The site on this target, a YdhR family protein from Actinomycetota, poses a mixed chemical problem. A greasy patch of leucine, valine, alanine and phenylalanine side chains invites a binder to bury nonpolar surface. Around and between these residues sit charged arginines and a glutamate, along with serine, asparagine, glutamine and histidine. A binder must therefore cover the grease without stranding the charges.

Every structure and every binding outcome described here was computed, not measured in a laboratory.

The target sequence: MHAIMITFDLVDMSPERYARVSAELAPSFAAVPGLLTKLWLSDVDHTRRGGLYLFTDAPSADSFLASALARSVAQNPHFGDLNVQRFAVDETATALTQPGITVVPAPVTT

The starting binder, a minibinder of 80 residues: SKEEKERAIKEAVLFIALVLLQQGVEEMTEEEIAEGFREELKNIAASKEEIRAMVEEVSKDMSEEFRAALIAGMEAYLAQ

The two are predicted to dock like this:
Amino acid sequence: MHAIMITFDLVDMSPERYARVSAELAPSFAAVPGLLTKLWLSDVDHTRRGGLYLFTDAPSADSFLASALARSVAQNPHFGDLNVQRFAVDETATALTQPGITVVPAPVTT
Amino acid sequence: SKEEKERAIKEAVLFIALVLLQQGVEEMTEEEIAEGFREELKNIAASKEEIRAMVEEVSKDMSEEFRAALIAGMEAYLAQ
Repeated sequence: MHAIMITFDLVDMSPERYARVSAELAPSFAAVPGLLTKLWLSDVDHTRRGGLYLFTDAPSADSFLASALARSVAQNPHFGDLNVQRFAVDETATALTQPGITVVPAPVTT
Repeated sequence: SKEEKERAIKEAVLFIALVLLQQGVEEMTEEEIAEGFREELKNIAASKEEIRAMVEEVSKDMSEEFRAALIAGMEAYLAQ
């Protein structure tokens, strides 16, 4: 499994408007091939937002990062100071704290 | 190849639709959407019929407000 974390500041966009935009985009994220789940993130002050994406494998994560969806996120003028971090999941250690973890899988669209 | 061209058109149209969804119809003018079509399709030899078909396919699950905006921008692009 591979994880990607994307974070950014909201620029000229209210939290309410961000929530509406997020709802419009949620089906597109749910359709990403190999995406097991996306955790939608906000900091305490609601000034920085993002997502933690869990992918089945590294090729699926790479394909997402090259996708039109990821490009549209990266080019959004309301997303300032965009940061992308990529991680391989340490599955041995992860199993010790959450054995048999089942994250609700993202739907695969054909 | 035909398959590669169709995929390139789909990626271009999908990107424009996703930008529209992210920014909202209130923030994008018809002219800005048309410029998006121009930029994304400038290196693709796509016919008007191919572009219309792909916009219809990509937009079928969008709300009517977003779909209408995408179509208006496409028509403005095609009229150039």

In the starting model, the binder's first helix did most of the work. Its L14, F15 and L18 lay against the target's A68, L69, R71, S72 and Q75. Binder Q22 touched L25 and S72 and hydrogen-bonded to S72 and N76, while Q23 used its backbone to hydrogen-bond to R17 and rested on P77. Beyond that helix, binder E27 and E40 formed salt bridges with target R17 and R71, and F66 on the fourth helix leaned on E24. Each mutant below is compared with the parent sequence, meaning the best design up to that point.

**F15K/Q22E/E26L**

These three swaps within the binding region of the binder were predicted to disfavor binding to the target strongly. The first two lay on helix 1 and the third in the loop after it. In the parent sequence, F15 covered R71, S72 and Q75, Q22 met L25, S72 and N76, and E26 only grazed R17. The mutant's model gave no placement reliable enough to read new contacts from. One likely problem was K15, which would have brought a positive charge towards the target's own positive R71. The three swaps were not separated, and the parent sequence was kept.

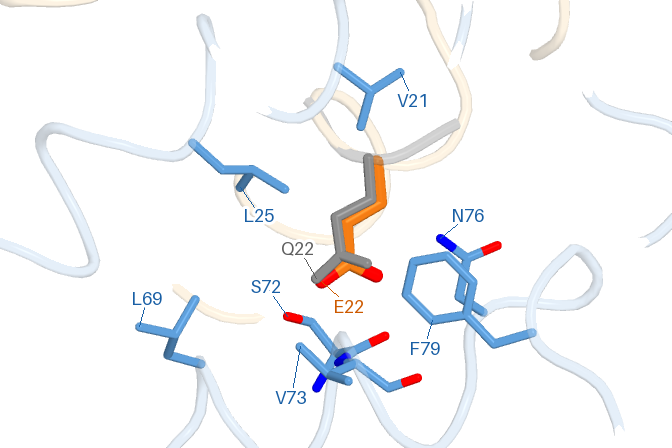
The Q22E swap laid onto the earlier design's pose, with the old side chain in gray, the new one in orange and target residues including L25, S72 and N76 in blue. Throughout, dashed lines are the polar contacts of just the one model drawn; the text follows the consensus of the predictions, so the two can differ.

**E11M/E27Q/F66Q**

The E11M/E27Q/F66Q variant bound the target much worse, according to the prediction. Binder E11, on helix 1, had made only slight contact with A68. E27, in the following loop, had paired with R17 and hydrogen-bonded to H78, and F66, on helix 4, had rested on E24. Again the model offered no trustworthy pose. Q27 is neutral, so it could not have kept the salt bridge to R17, which may have contributed. The data cannot divide the loss among the swaps, and the parent sequence stood.

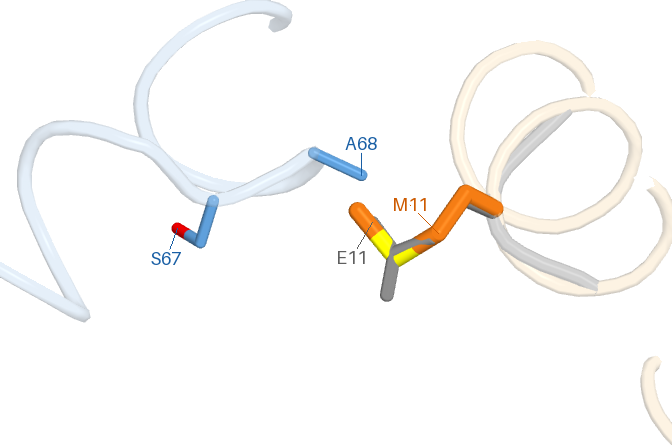
The E11M swap laid onto the earlier design's pose, with target residues S67 and A68.

**F15Y/L18F/L21M**

Summary for F15Y/L18F/L21M: a predicted improvement. All three positions were on helix 1. Y15 still lay against R71 and S72, though it no longer touched Q75. F18 kept the contacts L18 had made with A68 and L69 and added S28. M21 settled against E24 and L25, where L21 had made only light contact with V21, E24 and L25. The larger aromatic ring at 18 probably helped to fill the greasy patch, but the swaps were made together and their shares are unknown. All three were carried forward in the new parent sequence.

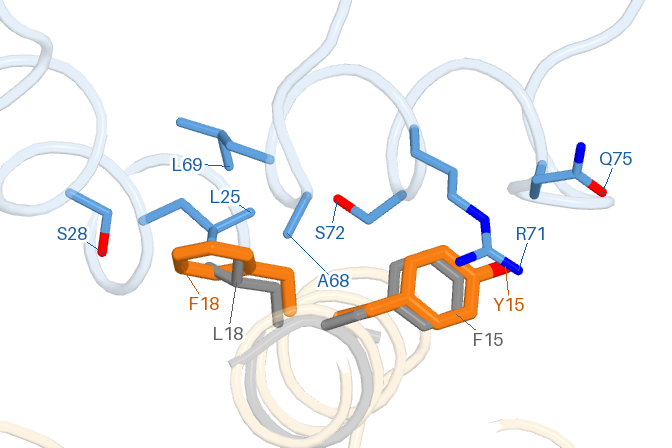
The F15Y and L18F swaps beside target residues S28, A68, L69, R71 and S72.

**L14E/Y15K**

Binding to the target was what was examined for the L14E/Y15K mutant, and the predicted result was a large loss relative to the parent sequence. Binder L14 had touched A68 lightly, and Y15 had lain against R71 and S72. No dependable pose emerged for the mutant. The swaps put a negative charge where a nonpolar side chain had faced alanine, and a positive charge near R71. Both changes look unfavorable on simple grounds of polarity and charge, though neither was tested alone here. The parent sequence was unchanged.

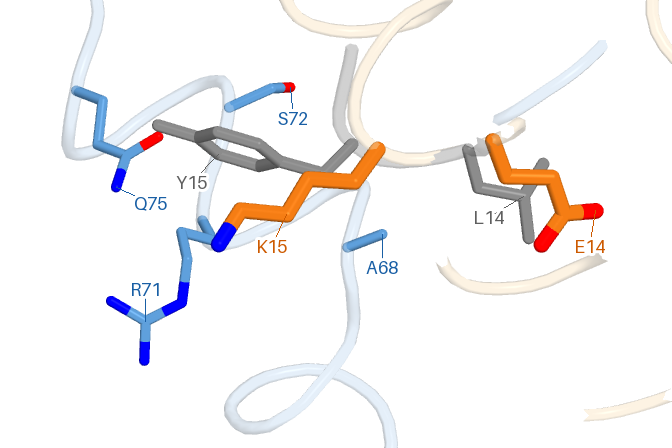
The L14E and Y15K swaps near target residues A68, R71, S72 and Q75.

**Q22Y**

With Q22Y made, binding of this binder to the target was predicted to be improved. In the parent sequence, Q22 had touched L25 and S72 and hydrogen-bonded to N76. Y22 gave up that hydrogen bond but spread over V21, L25, S72, V73 and F79. Nearby, F18 gained contact with L25, while E27 lost its packing against R17. Because this was a single swap, the gain belongs to it. The likely reason is that a large aromatic side chain covered more of the nonpolar surface than glutamine could. Y22 joined the parent sequence.

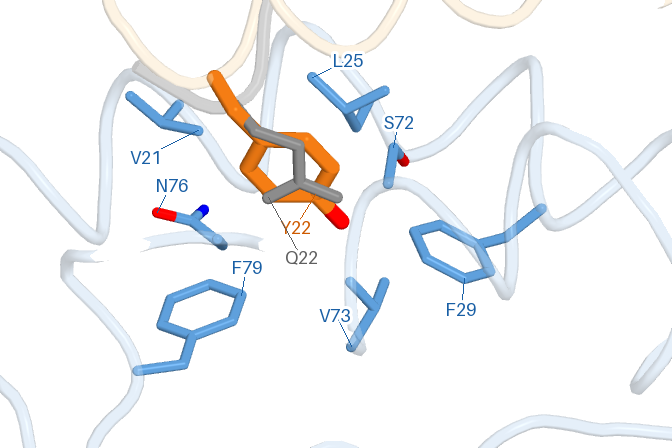
The Q22Y swap among target residues V21, L25, S72, V73 and F79.

**E40G/D61V**

The E40G/D61V variant of this binder was predicted to be a weaker binder than the parent sequence. Position 40 is on helix 2, where E40 had held a salt bridge with R71, and G40 had no side chain with which to replace it. Position 61 is on helix 3, where D61 had made no lasting contact and V61 only skimmed P27 and S28. Binder S63 gained hydrogen bonds to E24, but F18 lost its contact with L25. The missing charge pair at R71 is a plausible cause, although D61V was changed at the same time. The parent sequence was retained.

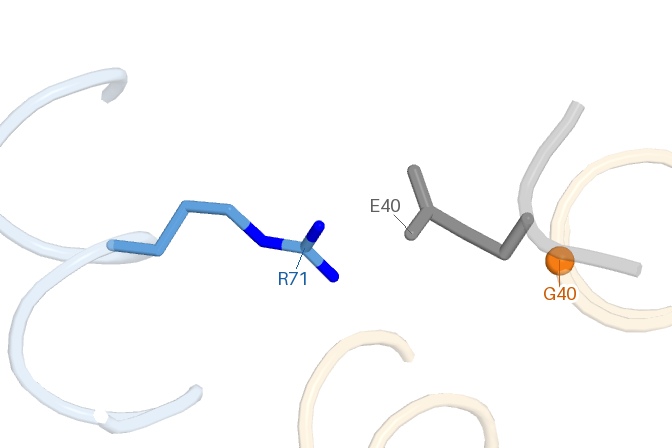
The E40G swap facing target residue R71.

**D61H**

D61H, at the edge of the binding region, was predicted to have a neutral influence on binding to the target. Neither D61 nor H61 held a steady contact with the target. That probably explains why changing a negative side chain to histidine mattered so little. This position on helix 3 appeared to be a bystander, at least for this swap. With no gain to justify a change, the parent sequence kept D61.

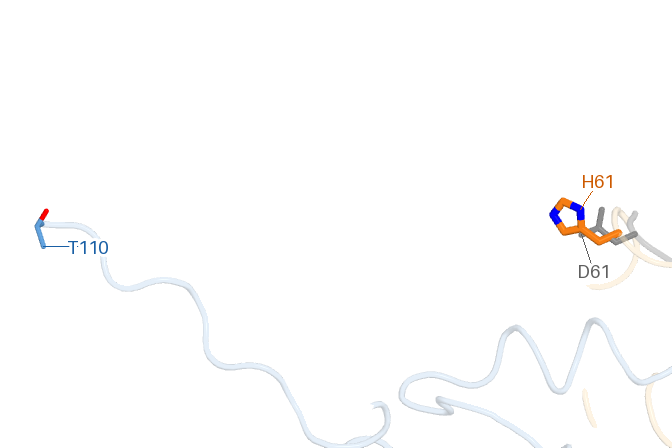
The D61H swap, shown with target residue T110.

**E40Q**

The E40Q variant bound the target worse, probably, in the computed comparison. This single swap on helix 2 changed the side chain's charge while leaving its size almost the same. E40 had formed a salt bridge with target R71; Q40 still reached R71, but only through a hydrogen bond. The inference is that negative charge at this position was worth something beyond the ability to hydrogen-bond. The parent sequence kept glutamate.

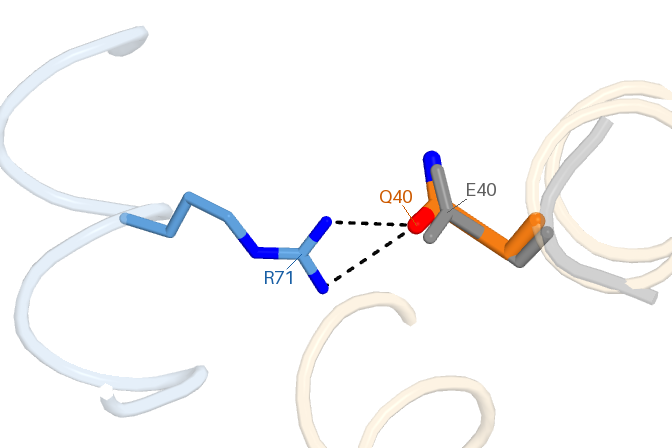
The E40Q swap facing target residue R71.

**E40Y**

Summary for E40Y: a large predicted setback. Here too the swap stood alone. Y40 made no steady contact with the target, so the salt bridge to R71 vanished without a substitute. Elsewhere, Y22 gained contact with N76 and S63 gained a hydrogen bond to E24, yet these did not make up for the loss. An uncharged aromatic ring could not pair with arginine as glutamate had, which probably explains much of the result. E40 remained in the parent sequence.

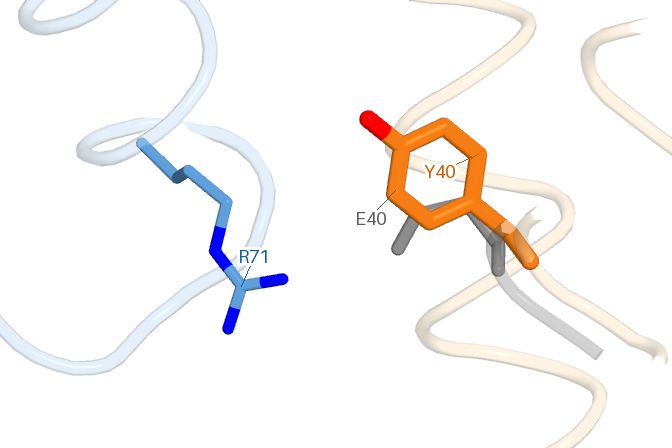
The E40Y swap facing target residue R71.

**M21L/Y22F**

Binding to the target was what was examined for the M21L/Y22F mutant, and the predicted result was a loss relative to the parent sequence. Both swaps were on helix 1. L21 kept contact with L25 but not with E24. F22 held every contact Y22 had made, with V21, L25, S72, V73 and F79, and added F29. Binder E27 also regained its packing against R17, while F18 lost L25. These contacts do not clearly explain the decline, and the two swaps were not separated. M21 and Y22 both stayed.

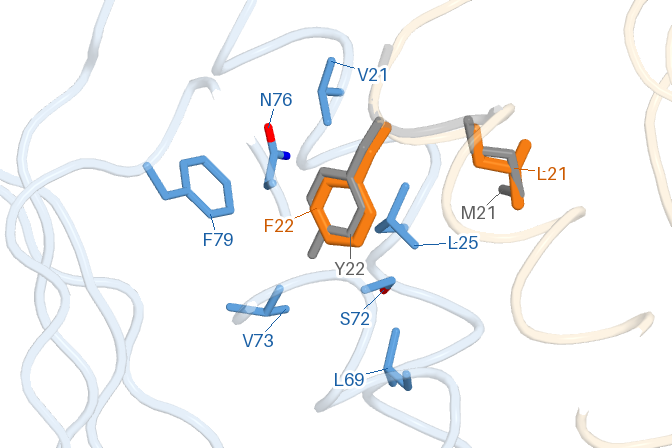
The M21L and Y22F swaps near target residues V21, L25, S72, V73 and F79.

**E11A/Y22T/E40D**

With E11A/Y22T/E40D made, binding of this binder to the target was predicted to be severely compromised. In the parent sequence, the E11 side chain had hydrogen-bonded to the backbone of A68, Y22 had covered a broad nonpolar area, and E40 had paired with R71. No reliable pose was found for the mutant. Threonine is much smaller than tyrosine, so lost coverage at position 22 may have contributed. E40D kept the negative charge on a shorter side chain, but in this company its own effect cannot be judged. The parent sequence was kept.

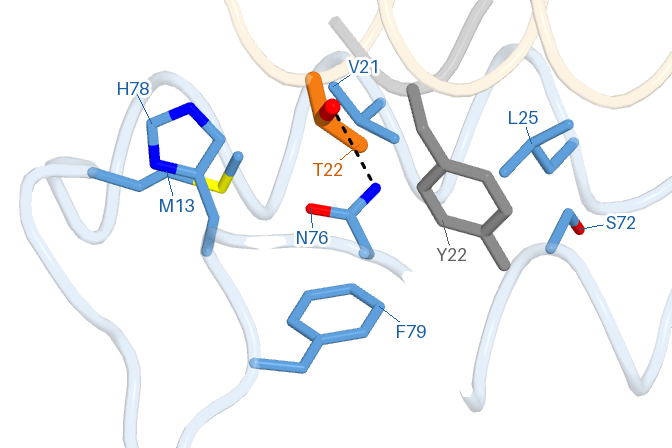
The Y22T swap near target residues V21, L25, S72 and F79.

**Y15F/E40S**

The Y15F/E40S variant of this binder was predicted to be a weaker binder than the parent sequence. On helix 1, F15 kept the contacts with R71 and S72 and added Q75. On helix 2, S40 made no steady contact, so the salt bridge with R71 was gone. That loss of a charge pair fits the decline and agrees with the single swap E40Q. Whether Y15F helped, hurt or did nothing remains open. Y15 and E40 were retained.

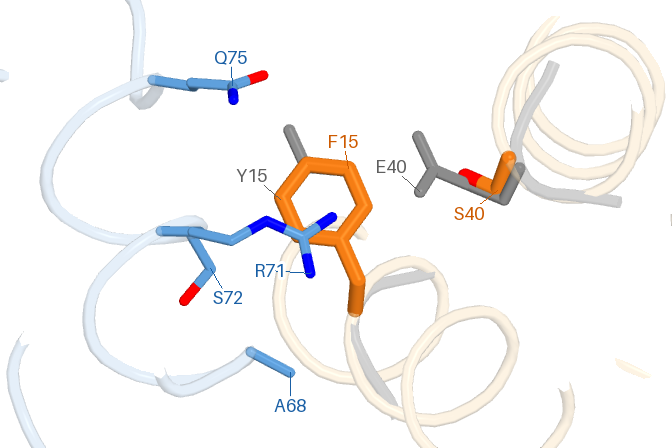
The Y15F and E40S swaps near target residues R71, S72 and Q75.

**L14I**

L14I, within the binding region of the binder, was predicted to disfavor binding to the target strongly. This was a single swap between two nonpolar side chains of equal size but different shape. I14 actually sat more firmly against A68 than L14 had, and E27 gained contact with R17. Against that, E11 lost its hydrogen bond to the backbone of A68, and F66 lost its contact with E24. Those distant losses may have contributed, but the contacts do not fully account for so large a drop. L14 stayed in place.

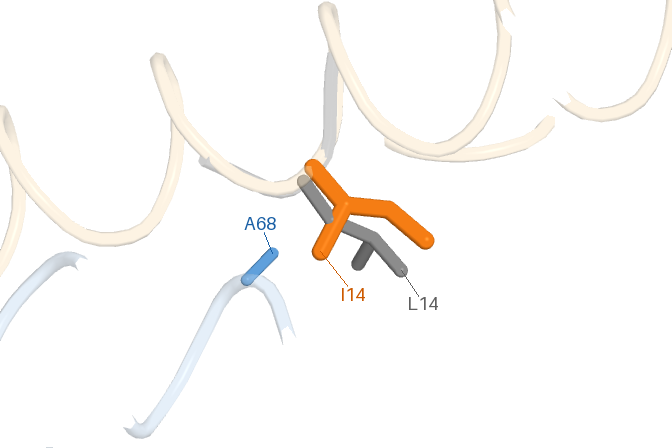
The L14I swap beside target residue A68.

**E11Y/Y15R/D61T**

The E11Y/Y15R/D61T variant bound the target much worse, according to the prediction. Two of the swaps were on helix 1. E11 had hydrogen-bonded to the backbone of A68, and Y15 had lain against R71 and S72. The third, on helix 3, replaced a residue with no steady contact. No trustworthy pose was available. R15 would have placed positive charge near target R71, a plausible source of repulsion, but this mutant alone could not assign the blame. The parent sequence was unchanged.

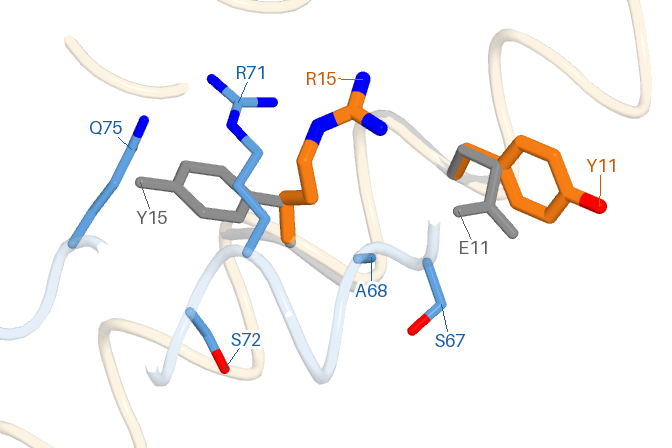
The E11Y and Y15R swaps laid onto the earlier design's pose, with target residues A68, R71 and S72.

**Y15R**

Summary for Y15R: a large predicted setback. This mutant tested the arginine swap by itself. Y15 had rested on R71 and S72, and once more the model could not place the changed binder with confidence. Because nothing else was altered, R15 was enough to cause the predicted loss. Like charges near R71 offer the simplest explanation, one that also suits the earlier lysine swaps at this position. Y15 remained in the parent sequence.

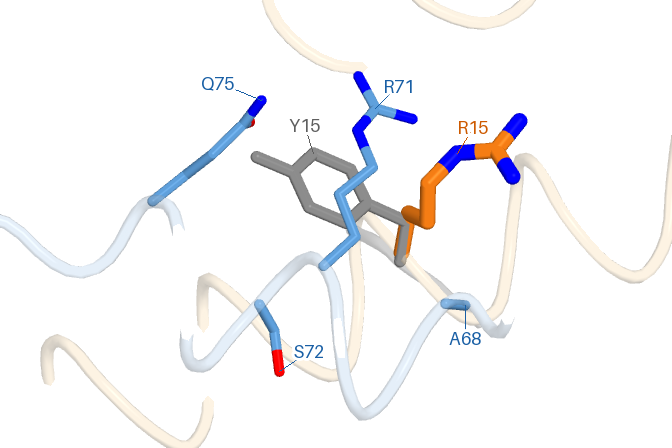
The Y15R swap laid onto the earlier design's pose, with target residues R71, S72 and Q75.

**F18I/E40Q**

Binding to the target was what was examined for the F18I/E40Q mutant, and the predicted result was a large loss relative to the parent sequence. F18 had covered L25, S28, A68 and L69, and E40 had paired with R71. The mutant had no dependable pose. E40Q alone had cost less than this, which suggests that I18 added to the damage. Isoleucine is nonpolar but smaller than phenylalanine and lacks its ring, so it probably covered the patch less well. The parent sequence kept both residues.

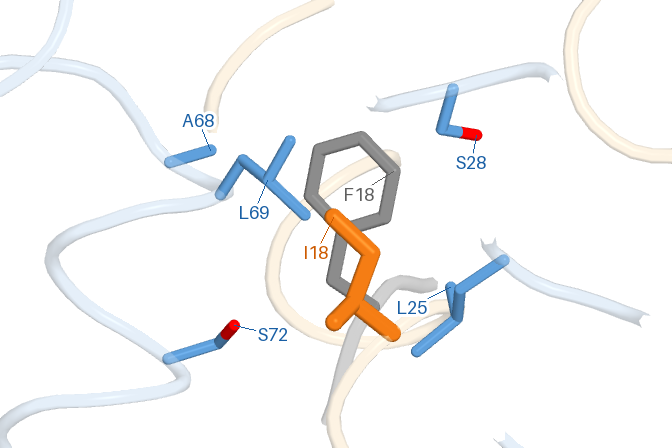
The F18I swap among target residues L25, S28, A68 and L69.

**Y22D/E40Y**

With Y22D/E40Y made, binding of this binder to the target was predicted to be severely compromised. Y22 had lain over V21, L25, S72, V73 and F79, and E40 had held its salt bridge with R71. No reliable pose was found. A charged aspartate is a poor match for the nonpolar surface beneath position 22. Still, E40Y had already produced a large loss alone, so the separate cost of Y22D is unknown. The parent sequence stood.

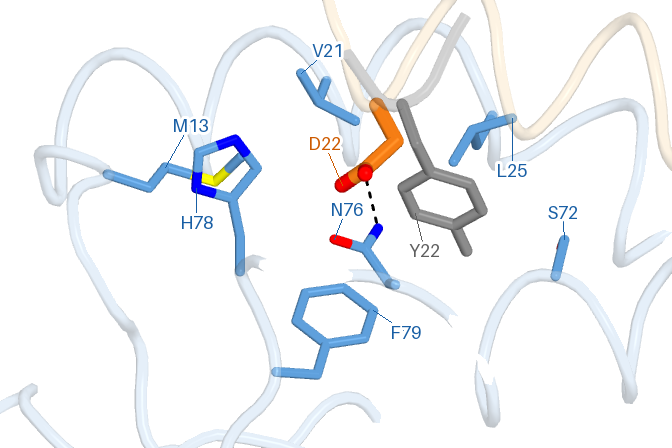
The Y22D swap near target residues V21, L25, S72 and F79.

**Q23E/M62L**

The Q23E/M62L variant of this binder was predicted to be a stronger binder than the parent sequence. Q23, on helix 1, had hydrogen-bonded to R17 through its backbone, hydrogen-bonded to N76 and H78, and touched P77. E23 kept the backbone hydrogen bond and the one to H78, gave up N76 and P77, and gained a salt bridge with R17. Residue 62, in a loop, had no steady contact before or after. F18 also gained contact with S72. The new charge pair is the likeliest source of the gain, though the swaps were not separated. Both entered the parent sequence.

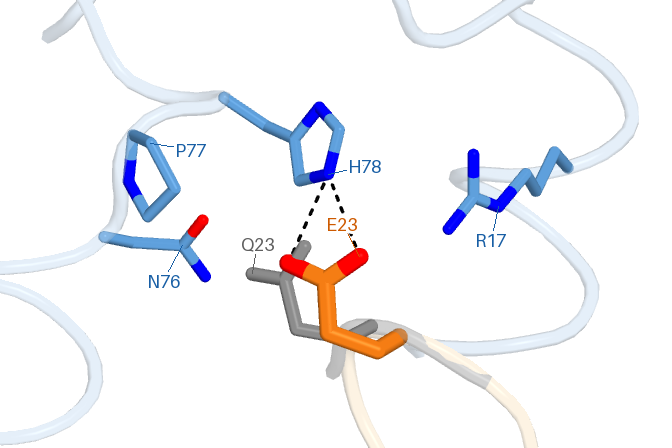
The Q23E swap near target residues R17, N76, P77 and H78.

**F18E/E23L/F66K**

F18E/E23L/F66K within the binding region of the binder was predicted to disfavor binding to the target. E18 kept only L69, touching it and hydrogen-bonding to its backbone, and so lost L25, S28, A68 and S72. L23 kept the backbone hydrogen bond to R17 and touched P77, but lost the salt bridge. On helix 4, K66 exchanged packing against E24 for a salt bridge with it. Y22 gained N76, and E27 took up a salt bridge with R17 and a hydrogen bond to H78. Putting a charged side chain over the greasy patch was probably costly, though the three effects cannot be separated. The parent sequence was kept.

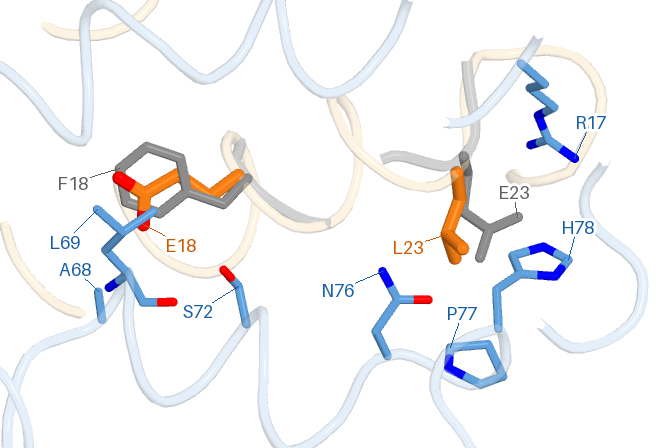
The F18E and E23L swaps near target residues R17, A68, L69, S72 and P77.

**What this target wants from a binder**

The best design overall was therefore the Q23E/M62L mutant, which also carried F15Y, L18F, L21M and Q22Y. It was predicted to bind far better than the starting binder.

Its full sequence: SKEEKERAIKEAVLYIAFVLMYEGVEEMTEEEIAEGFREELKNIAASKEEIRAMVEEVSKDLSEEFRAALIAGMEAYLAQ

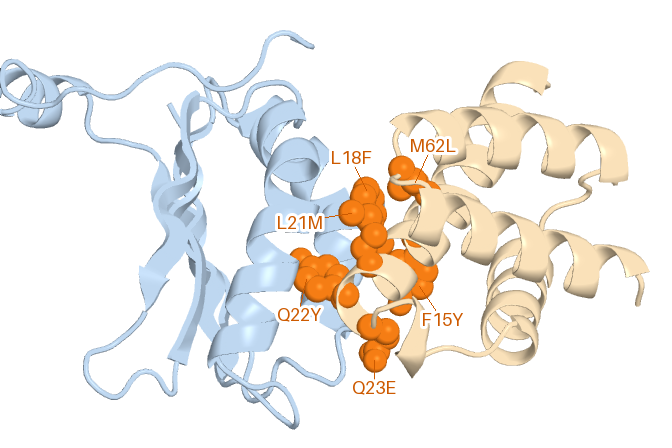
The whole final complex, with the target in pale blue, the binder in pale orange and the side chains that differ from the start as orange spheres.

The predictions favor a first helix that covers the nonpolar patch with large side chains. At position 22, tyrosine improved on glutamine by itself. Phenylalanine there, tried only alongside M21L, fared worse for reasons the contacts left unclear. At 18, phenylalanine arrived in a favorable group, and both isoleucine and glutamate appeared in losing ones. At 15, an aromatic side chain suited the ground beside R71 and S72, whereas positive charge is best avoided: arginine failed alone, and lysine failed in both groups that contained it. Position 14 favored leucine, since even isoleucine brought a large loss.

The target's arginines call for negative partners. Glutamate at 40 was the clearest case, because glutamine and tyrosine each weakened predicted binding as single swaps. Glutamate at 23 probably served R17 in the same way, though M62L came with it. E11, which hydrogen-bonded to the backbone of A68, and F66, which rested on E24, also seem worth keeping, but they were replaced only in groups.

Position 61 looked more forgiving, as histidine there changed nothing. The broad lesson the predictions favor is to lay aromatic bulk over the grease, set negative charge opposite R17 and R71, and keep positive charge away from R71.